The target is caltractin, from Fungi incertae sedis.

Target sequence: MMTNVKSYKASKNTSSKPRRNELTAEQKQEIREAFDLFDTDGSGTIDLKELKVAMRALGFEPKKDEVKKLIAEIDKNGSGTIDFNEFLELMTAKMEEILKAFRLFDDDNTGKISFKNLKRVAKELGENLTDEEIQEMIDEADKDGDGEINEEEFLRVMKKTSLY

Starting nanobody binder, numbered sequentially along the chain: DVQLQESGGGSVQAGGSLTLSCTASGLDFSLASMGWYRQAPGKERELIATIGFGGRTTYKDSVQGRFIITRDNTGDNTKSTVTLQMNRLKPEDTAVYYCNTFFLLGLERTWGQGTRVTVSS

In silico complex, binder last:
């Protein structure tokens, strides 16, 4: 039971879905605005020391160790800075990984994660969540009160984690 | 990464008590369940106690009435401390105890490194 999550993700990642959807123009604009808050001299770059706070402006809660890993991946040349294209690519990749998980739940393609979707995935993982636990999860995530979890609500929840 | 750190293990005489602690970070703990498993020498790892997002607890029959699981999240739910109060310990409770979290929305189950409990007769 305990190791089925990695196997489950791997089996779904072999799907023939050809490519990620690009972020919306609104999402790209949010990334631009977050970057611009820290590009105070207008150089088109921000100091990597600002990366954590820039990510927080987008709703992420990265840990210090995560930020260190990201900096090491970005700053191979030791410049100490990140330009907008690098920041956009980084944030796009994180958001797309989250939305890939969303689509695993939303297999009937309604644009929302339903109680039925959650119960199905829990069963496929071999997890014995009760109906009450599943409903509590929906109630906590569903801020607009429609009884299901939309993409915005899902992104909000997942951005707060260190998974992405 | 999701991180779990157990503490509180050690040696104790039969009939004694221990409190295990697990600090957890990296998830939204209002949406993650927590649990304790144990693995005795030569045996399979077994689930002994769980605590859900709403505070619902379950216990394996062999520990029911002796062990108490509780959790305490930070106000923003980004960290959680889960405890296992173990009373009236028996030599059969000797095992490595593992803290565990399960977060369905993230498709993630994470384990701690374990803390050893030894109960001598």
């Amino acid at each position: 039971m305990m190791t089925n999550v990695k196997s489950y993700k791997a089996s779904k990642n072999t799907s023939s879905k050809p490519r990620r959807n690009e972020l919306t123009a609104e999402q790209k604009q949010e990334i631009r605005e977050a970057f611009d808050l820290f590009d105070t001299d207008g150089s088109g770059t921000i100091d990597l020391k600002e990366l954590k706070v820039a990510m927080r402006a987008l709703g992420f809660e990265p840990k210090k160790d995560e930020v260190k890993k990201l900096i090491a991946e970005i700053d191979k040349n030791g410049s100490g800075t990140i330009d907008f294209n690098e920041f956009l690519e980084l944030m796009t990749a994180k958001m797309e990984e989250i939305l890939k998980a969303f689509r695993l739940f939303d297999d009937d393609n309604t644009g929302k994660i339903s109680f039925k979707n959650l119960k199905r995935v829990a069963k496929e993982l071999g997890e014995n969540l009760t109906d009450e636990e599943i409903q509590e999860m929906i109630d906590e995530a569903d801020k607009d009160g429609d009884g299901e979890i939309n993409e915005e609500e899902f992104l909000r929840v997942m951005k707060k984690t260190s998974l992405y | 990464d999701v991180q779990l750190q157990e503490s509180g293990g050690g040696s104790v005489q039969a009939g004694g008590s221990l409190t295990l602690s697990c600090t957890a970070s990296g998830l939204d703990f209002s949406l993650a369940s927590m649990g304790w498993y144990r693995q005795a020498p030569g045996k399979e790892r077994e689930l002994i106690a769980t605590i859900g997002f709403g505070g619902r607890t379950t216990y394996k029959d062999s520990v029911q009435g002796r062990f108490i699981i509780t959790r305490d999240n930070t106000g923003d739910n980004t960290k959680s401390t889960v405890t296992l109060q173990m009373n009236r310990l028996k030599p059969e409770d000797t095992a490595v105890y593992y803290c565990n979290t399960f977060f369905l929305l993230g498709l993630e189950r994470t384990w701690g490194q374990g803390t050893r409990v030894t109960v001598s007769s």

Every structure and outcome here is computed rather than measured, with each effect judged by comparing predicted interfaces.

Does L31P/G54E/R109Y hurt the nanobody's binding?

Prediction: Yes, badly. In the starting design, binder L31 in CDR1 rests against target M137 and E140, G54 in CDR2 grazes target E136, and R109 in CDR3 forms a salt bridge with target E127. The variant cannot be placed reliably on the target. Proline may distort CDR1, and glutamate may be repelled by E136, but no single mutation can be blamed.

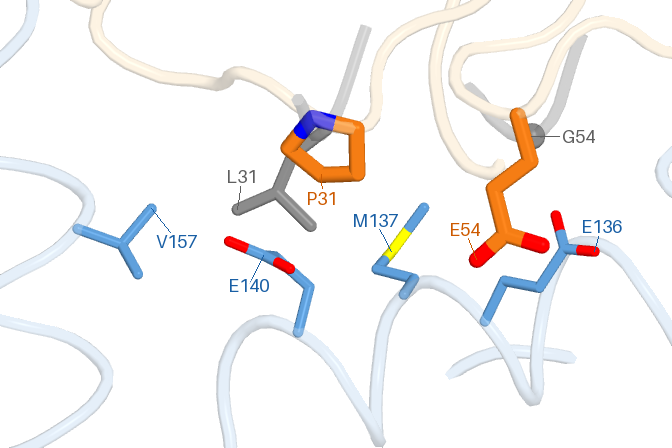
L31P and G54E laid onto the earlier pose near target E136, M137 and E140, with old side chains gray, new ones orange and target residues blue. These views use one predicted model apiece and draw its polar contacts as dashes; only those that persist from model to model count as bonds in the text.

Which way does G54D/L104W/G106N shift affinity for the target?

Prediction: Steeply downward, with no dependable pose. Binder L104 in CDR3 normally sits in a hydrophobic pocket lined by target F105, L118, V121, A122, L129 and M137, while both glycines only skim the surface. Tryptophan may overfill that pocket, though the acid near target E136 or the larger residue at binder position 106 could also be responsible.

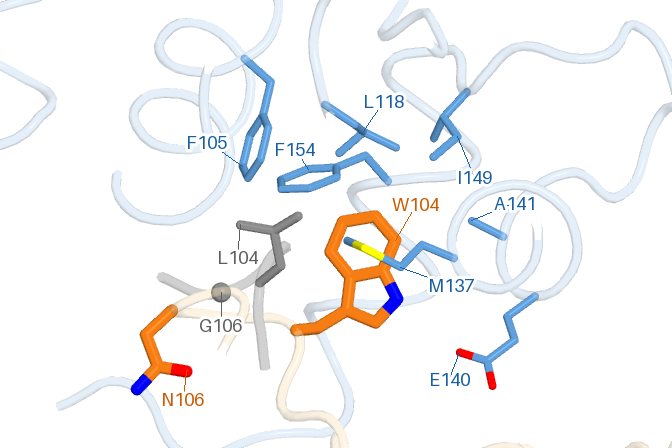
L104W and G106N, with target F105, L118, M137 and F154.

Can the D28T/F103W/G106A variant out-bind the running best?

Prediction: No, it falls short of the starting design. Binder D28 had a salt bridge to target K160, whereas threonine finds no lasting partner. W103 keeps the phenylalanine's contacts with target M158 and T161 but loses L163, and A106 settles against target M158. The binder's G26, L27 and L105 also give up contacts, so the cost may be spread across the interface.

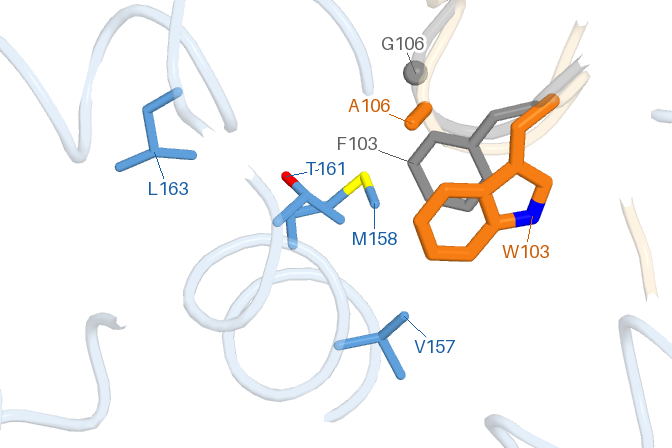
F103W and G106A beside target V157, M158, T161 and L163.

Does the G52Y variant gain or lose affinity compared with the running best?

Prediction: It gains affinity. Glycine at this CDR2 position hardly reaches target E133, while tyrosine lies against target N128, L129 and E133. Binder R56 also picks up a hydrogen bond to the backbone of target N128. The ring seems to fill unused space, outweighing losses elsewhere that include the binder's D28 salt bridge. G52Y is carried forward.

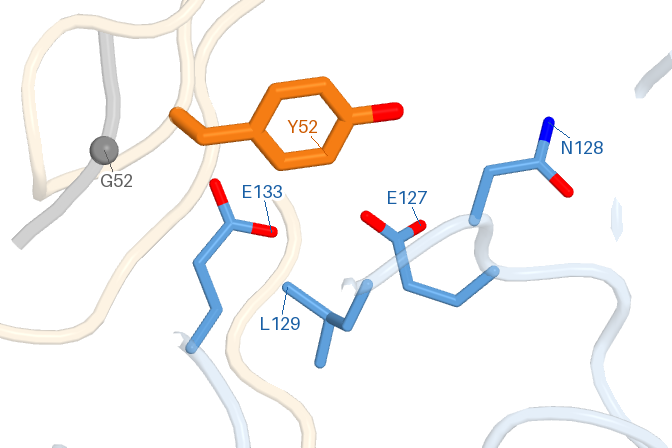
G52Y with target E127, N128, L129 and E133.

Does adding L104R hurt binding?

Prediction: Yes, it does. The binder's leucine was enclosed by target F105, V121, A122, L129 and M137. With arginine, the nanobody adopts a different pose, in which the new residue hydrogen-bonds to target L58, G59 and Y164 and leans on F60. The likely reason is that a charged group is costly to bury in the original greasy pocket.

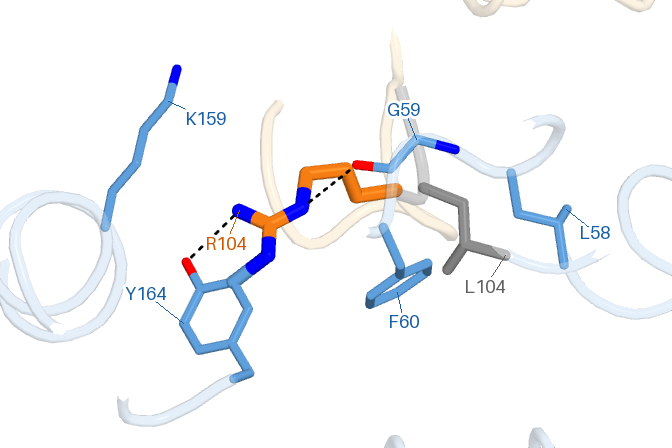
L104R with the old binder laid onto the new pose, near target L58, G59, F60 and Y164.

In which direction does R109S move affinity?

Prediction: Downward, by a lot. The mutation removes the CDR3 arginine that pairs with target E127, and no convincing bound arrangement emerges. Serine is polar, but probably too short to reach the glutamate or cover the surface around it.

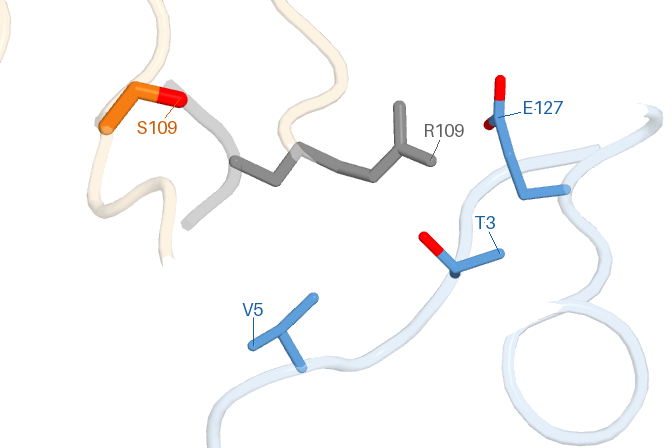
R109S laid onto the earlier pose, with target T3, V5 and E127.

Can the S33R variant bind more tightly than the running best?

Prediction: No, it ties. Binder S33 in CDR1 only brushes target E127 and L129, and arginine makes a salt bridge to E127. However, binder R109 already pairs with that glutamate, and Y52 loses its contact with target N128, so the new bridge may add little overall. S33R is not kept.

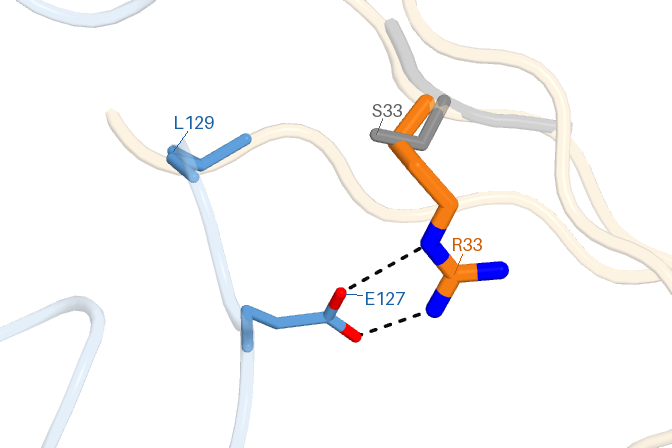
S33R beside target E127 and L129.

Is affinity gained or lost with G26Y?

Prediction: Neither; it is about the same. This CDR1 glycine lies at the fringe of the interface, near target K63, T161 and S162, and tyrosine manages only a glancing contact with T161. A large ring presumably offers little without a surface to settle on. The glycine stays.

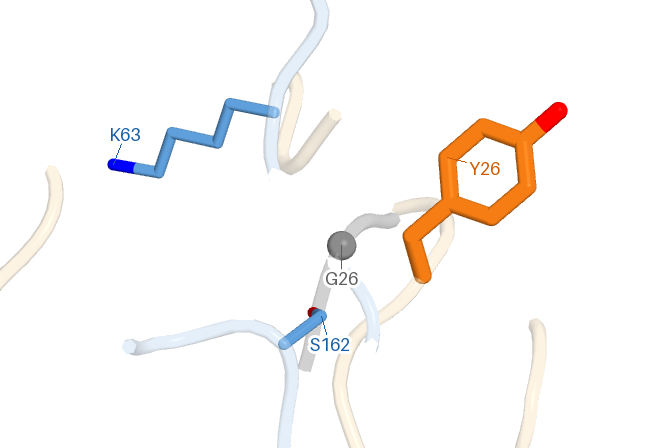
G26Y with target K63 and S162.

Does R109Y weaken binding?

Prediction: No, binding is essentially unchanged. The salt bridge to target E127 goes, but tyrosine hydrogen-bonds to the same glutamate and adds packing against target M2 and V5. Set beside the serine result, this suggests that reaching E127 matters more than carrying a positive charge. The running best keeps its arginine.

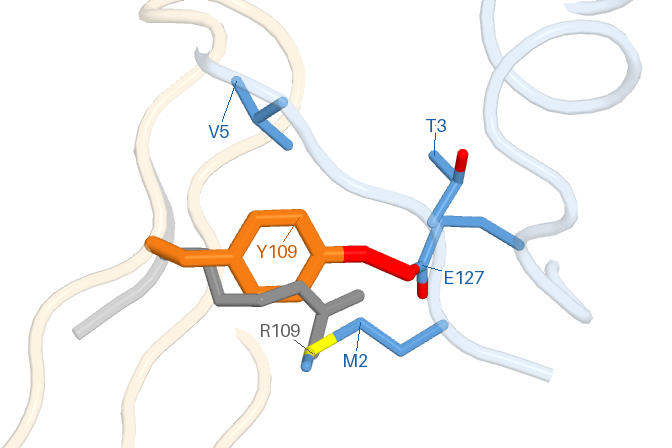
R109Y with target M2, T3, V5 and E127.

Which way does G26N/Y52K/L105M push affinity?

Prediction: Far downward. Binder G26 contributes little contact, but Y52 covers target N128, L129 and E133, and L105 in CDR3 nestles among target F105, M137, I149 and F154. The variant has no trustworthy pose to inspect. Losing the useful tyrosine is a plausible cause, although its effect cannot be separated from the other two mutations.

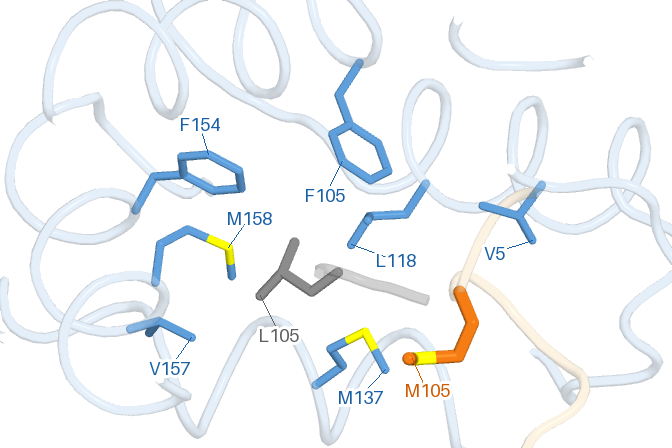
L105M laid onto the earlier pose, among target F105, L118, M137 and F154.

Can the L104G variant beat the running best?

Prediction: No, it falls far short. Glycine removes the whole side chain that sat among target F105, V121, A122, L129 and M137, and the binder no longer has a well-defined position. Together with the arginine result, this points to binder L104 as a hydrophobic anchor. Extra flexibility in CDR3 may add to the damage.

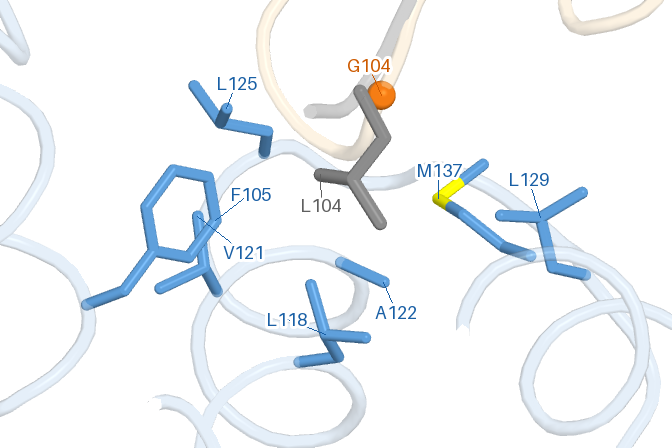
L104G laid onto the earlier pose, with target F105, V121, A122, L129 and M137.

Does the F103L variant gain or lose affinity?

Prediction: Neither; affinity is conserved. Binder F103 in CDR3 lies across target M158, T161 and L163, while leucine just grazes L163. Binder L105 also loses touch with target I149 and F154. The contacts do not explain why these losses cost so little. F103L is left behind.

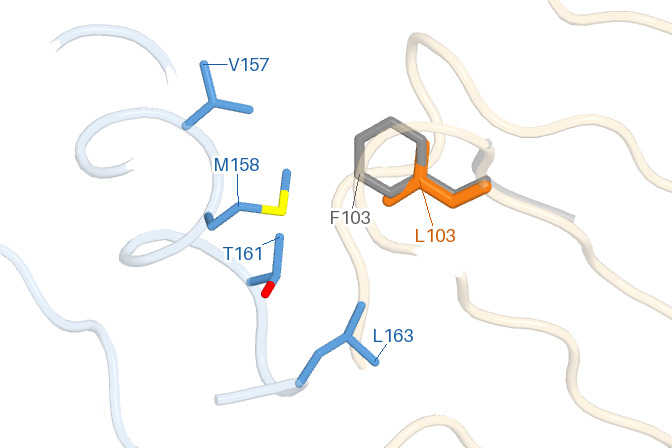
F103L near target V157, M158, T161 and L163.

Does the binder mutation L105F hurt binding?

Prediction: No, it helps. Leucine touched target F105, M137, I149 and F154. Phenylalanine gives up the first of these, keeps the others and reaches target L118, A141 and V157, while binder L107 regains contact with target Y8. This part of the hydrophobic cleft apparently has room that a flat aromatic ring fills better. L105F joins G52Y in the running best.

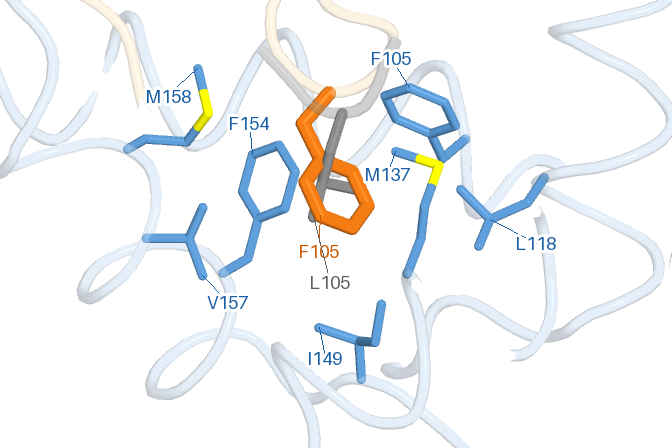
L105F among target F105, L118, M137, I149, F154 and V157.

In which direction does F103Y/G106A/E108L shift affinity?

Prediction: Upward. In CDR3, Y103 retains target T161 but lets go of M158 and L163. A106, like the glycine before it, makes only light contact, now extending to target N4 and V5, and L108 sits more loosely against target L163 than glutamate did. Binder L107 gains packing against target V5. These small shifts do not clearly account for the improvement, and no one mutation can take the credit. All three are carried forward.

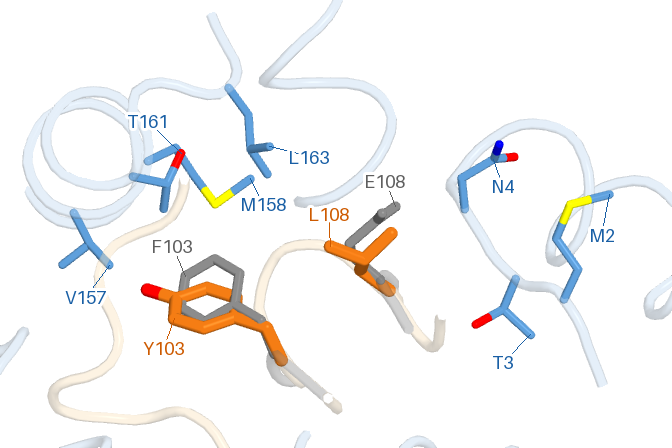
F103Y and E108L, with target T3, M158, T161 and L163.

Can the L107V variant out-bind the running best?

Prediction: No, it falls well behind, by a large margin. Binder L107 in CDR3 contacts target V5, Y8, L104, F105 and L125, and its backbone hydrogen-bonds to that of target N4. Valine holds on to only target F105 and L125, and binder R109 loses a hydrogen bond to the L125 backbone. Leucine's extra length seems necessary to span the gap between the cleft and the target's N-terminal segment. The leucine stays.

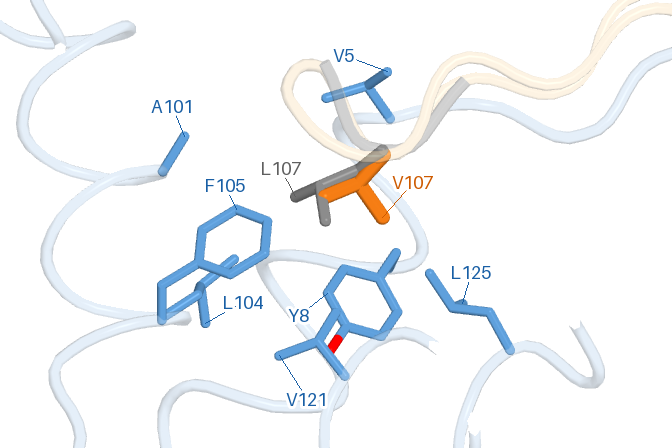
L107V with target V5, Y8, L104, F105 and L125.

The best design overall carries G52Y/F103Y/L105F/G106A/E108L. It has a confidently modelled interface and is predicted to bind far better than the starting nanobody.

Final sequence: DVQLQESGGGSVQAGGSLTLSCTASGLDFSLASMGWYRQAPGKERELIATIYFGGRTTYKDSVQGRFIITRDNTGDNTKSTVTLQMNRLKPEDTAVYYCNTFYLFALLRTWGQGTRVTVSS

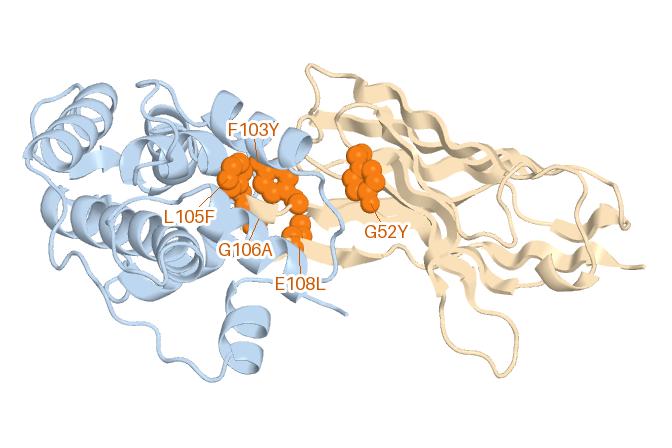
The whole final complex, with the target pale blue, the binder pale orange and side chains that differ from the start as orange spheres.

For this target, the predictions favor a hydrophobic CDR3 whose side chains are sized to a cleft between helices. On the binder, that means leucine at 104 for the pocket around target V121 and A122, phenylalanine at 105 to reach target I149, F154 and V157, and leucine at 107 to link the cleft with target V5 and Y8.

Around that core, they favor tyrosine at binder position 52, lying along target N128, L129 and E133, and a long hydrogen-bond donor at 109, either arginine or tyrosine, for target E127. Binder L31 and F53 cover target M137, and binder R56 pairs with target E133, though none of these is tested alone. Binder positions 26, 33 and 103 look more forgiving, since each accepts a single mutation with little change.

The changes to avoid, by these predictions, are putting a charge at binder position 104 or stripping its side chain, shortening 107, and leaving 109 too small to reach target E127.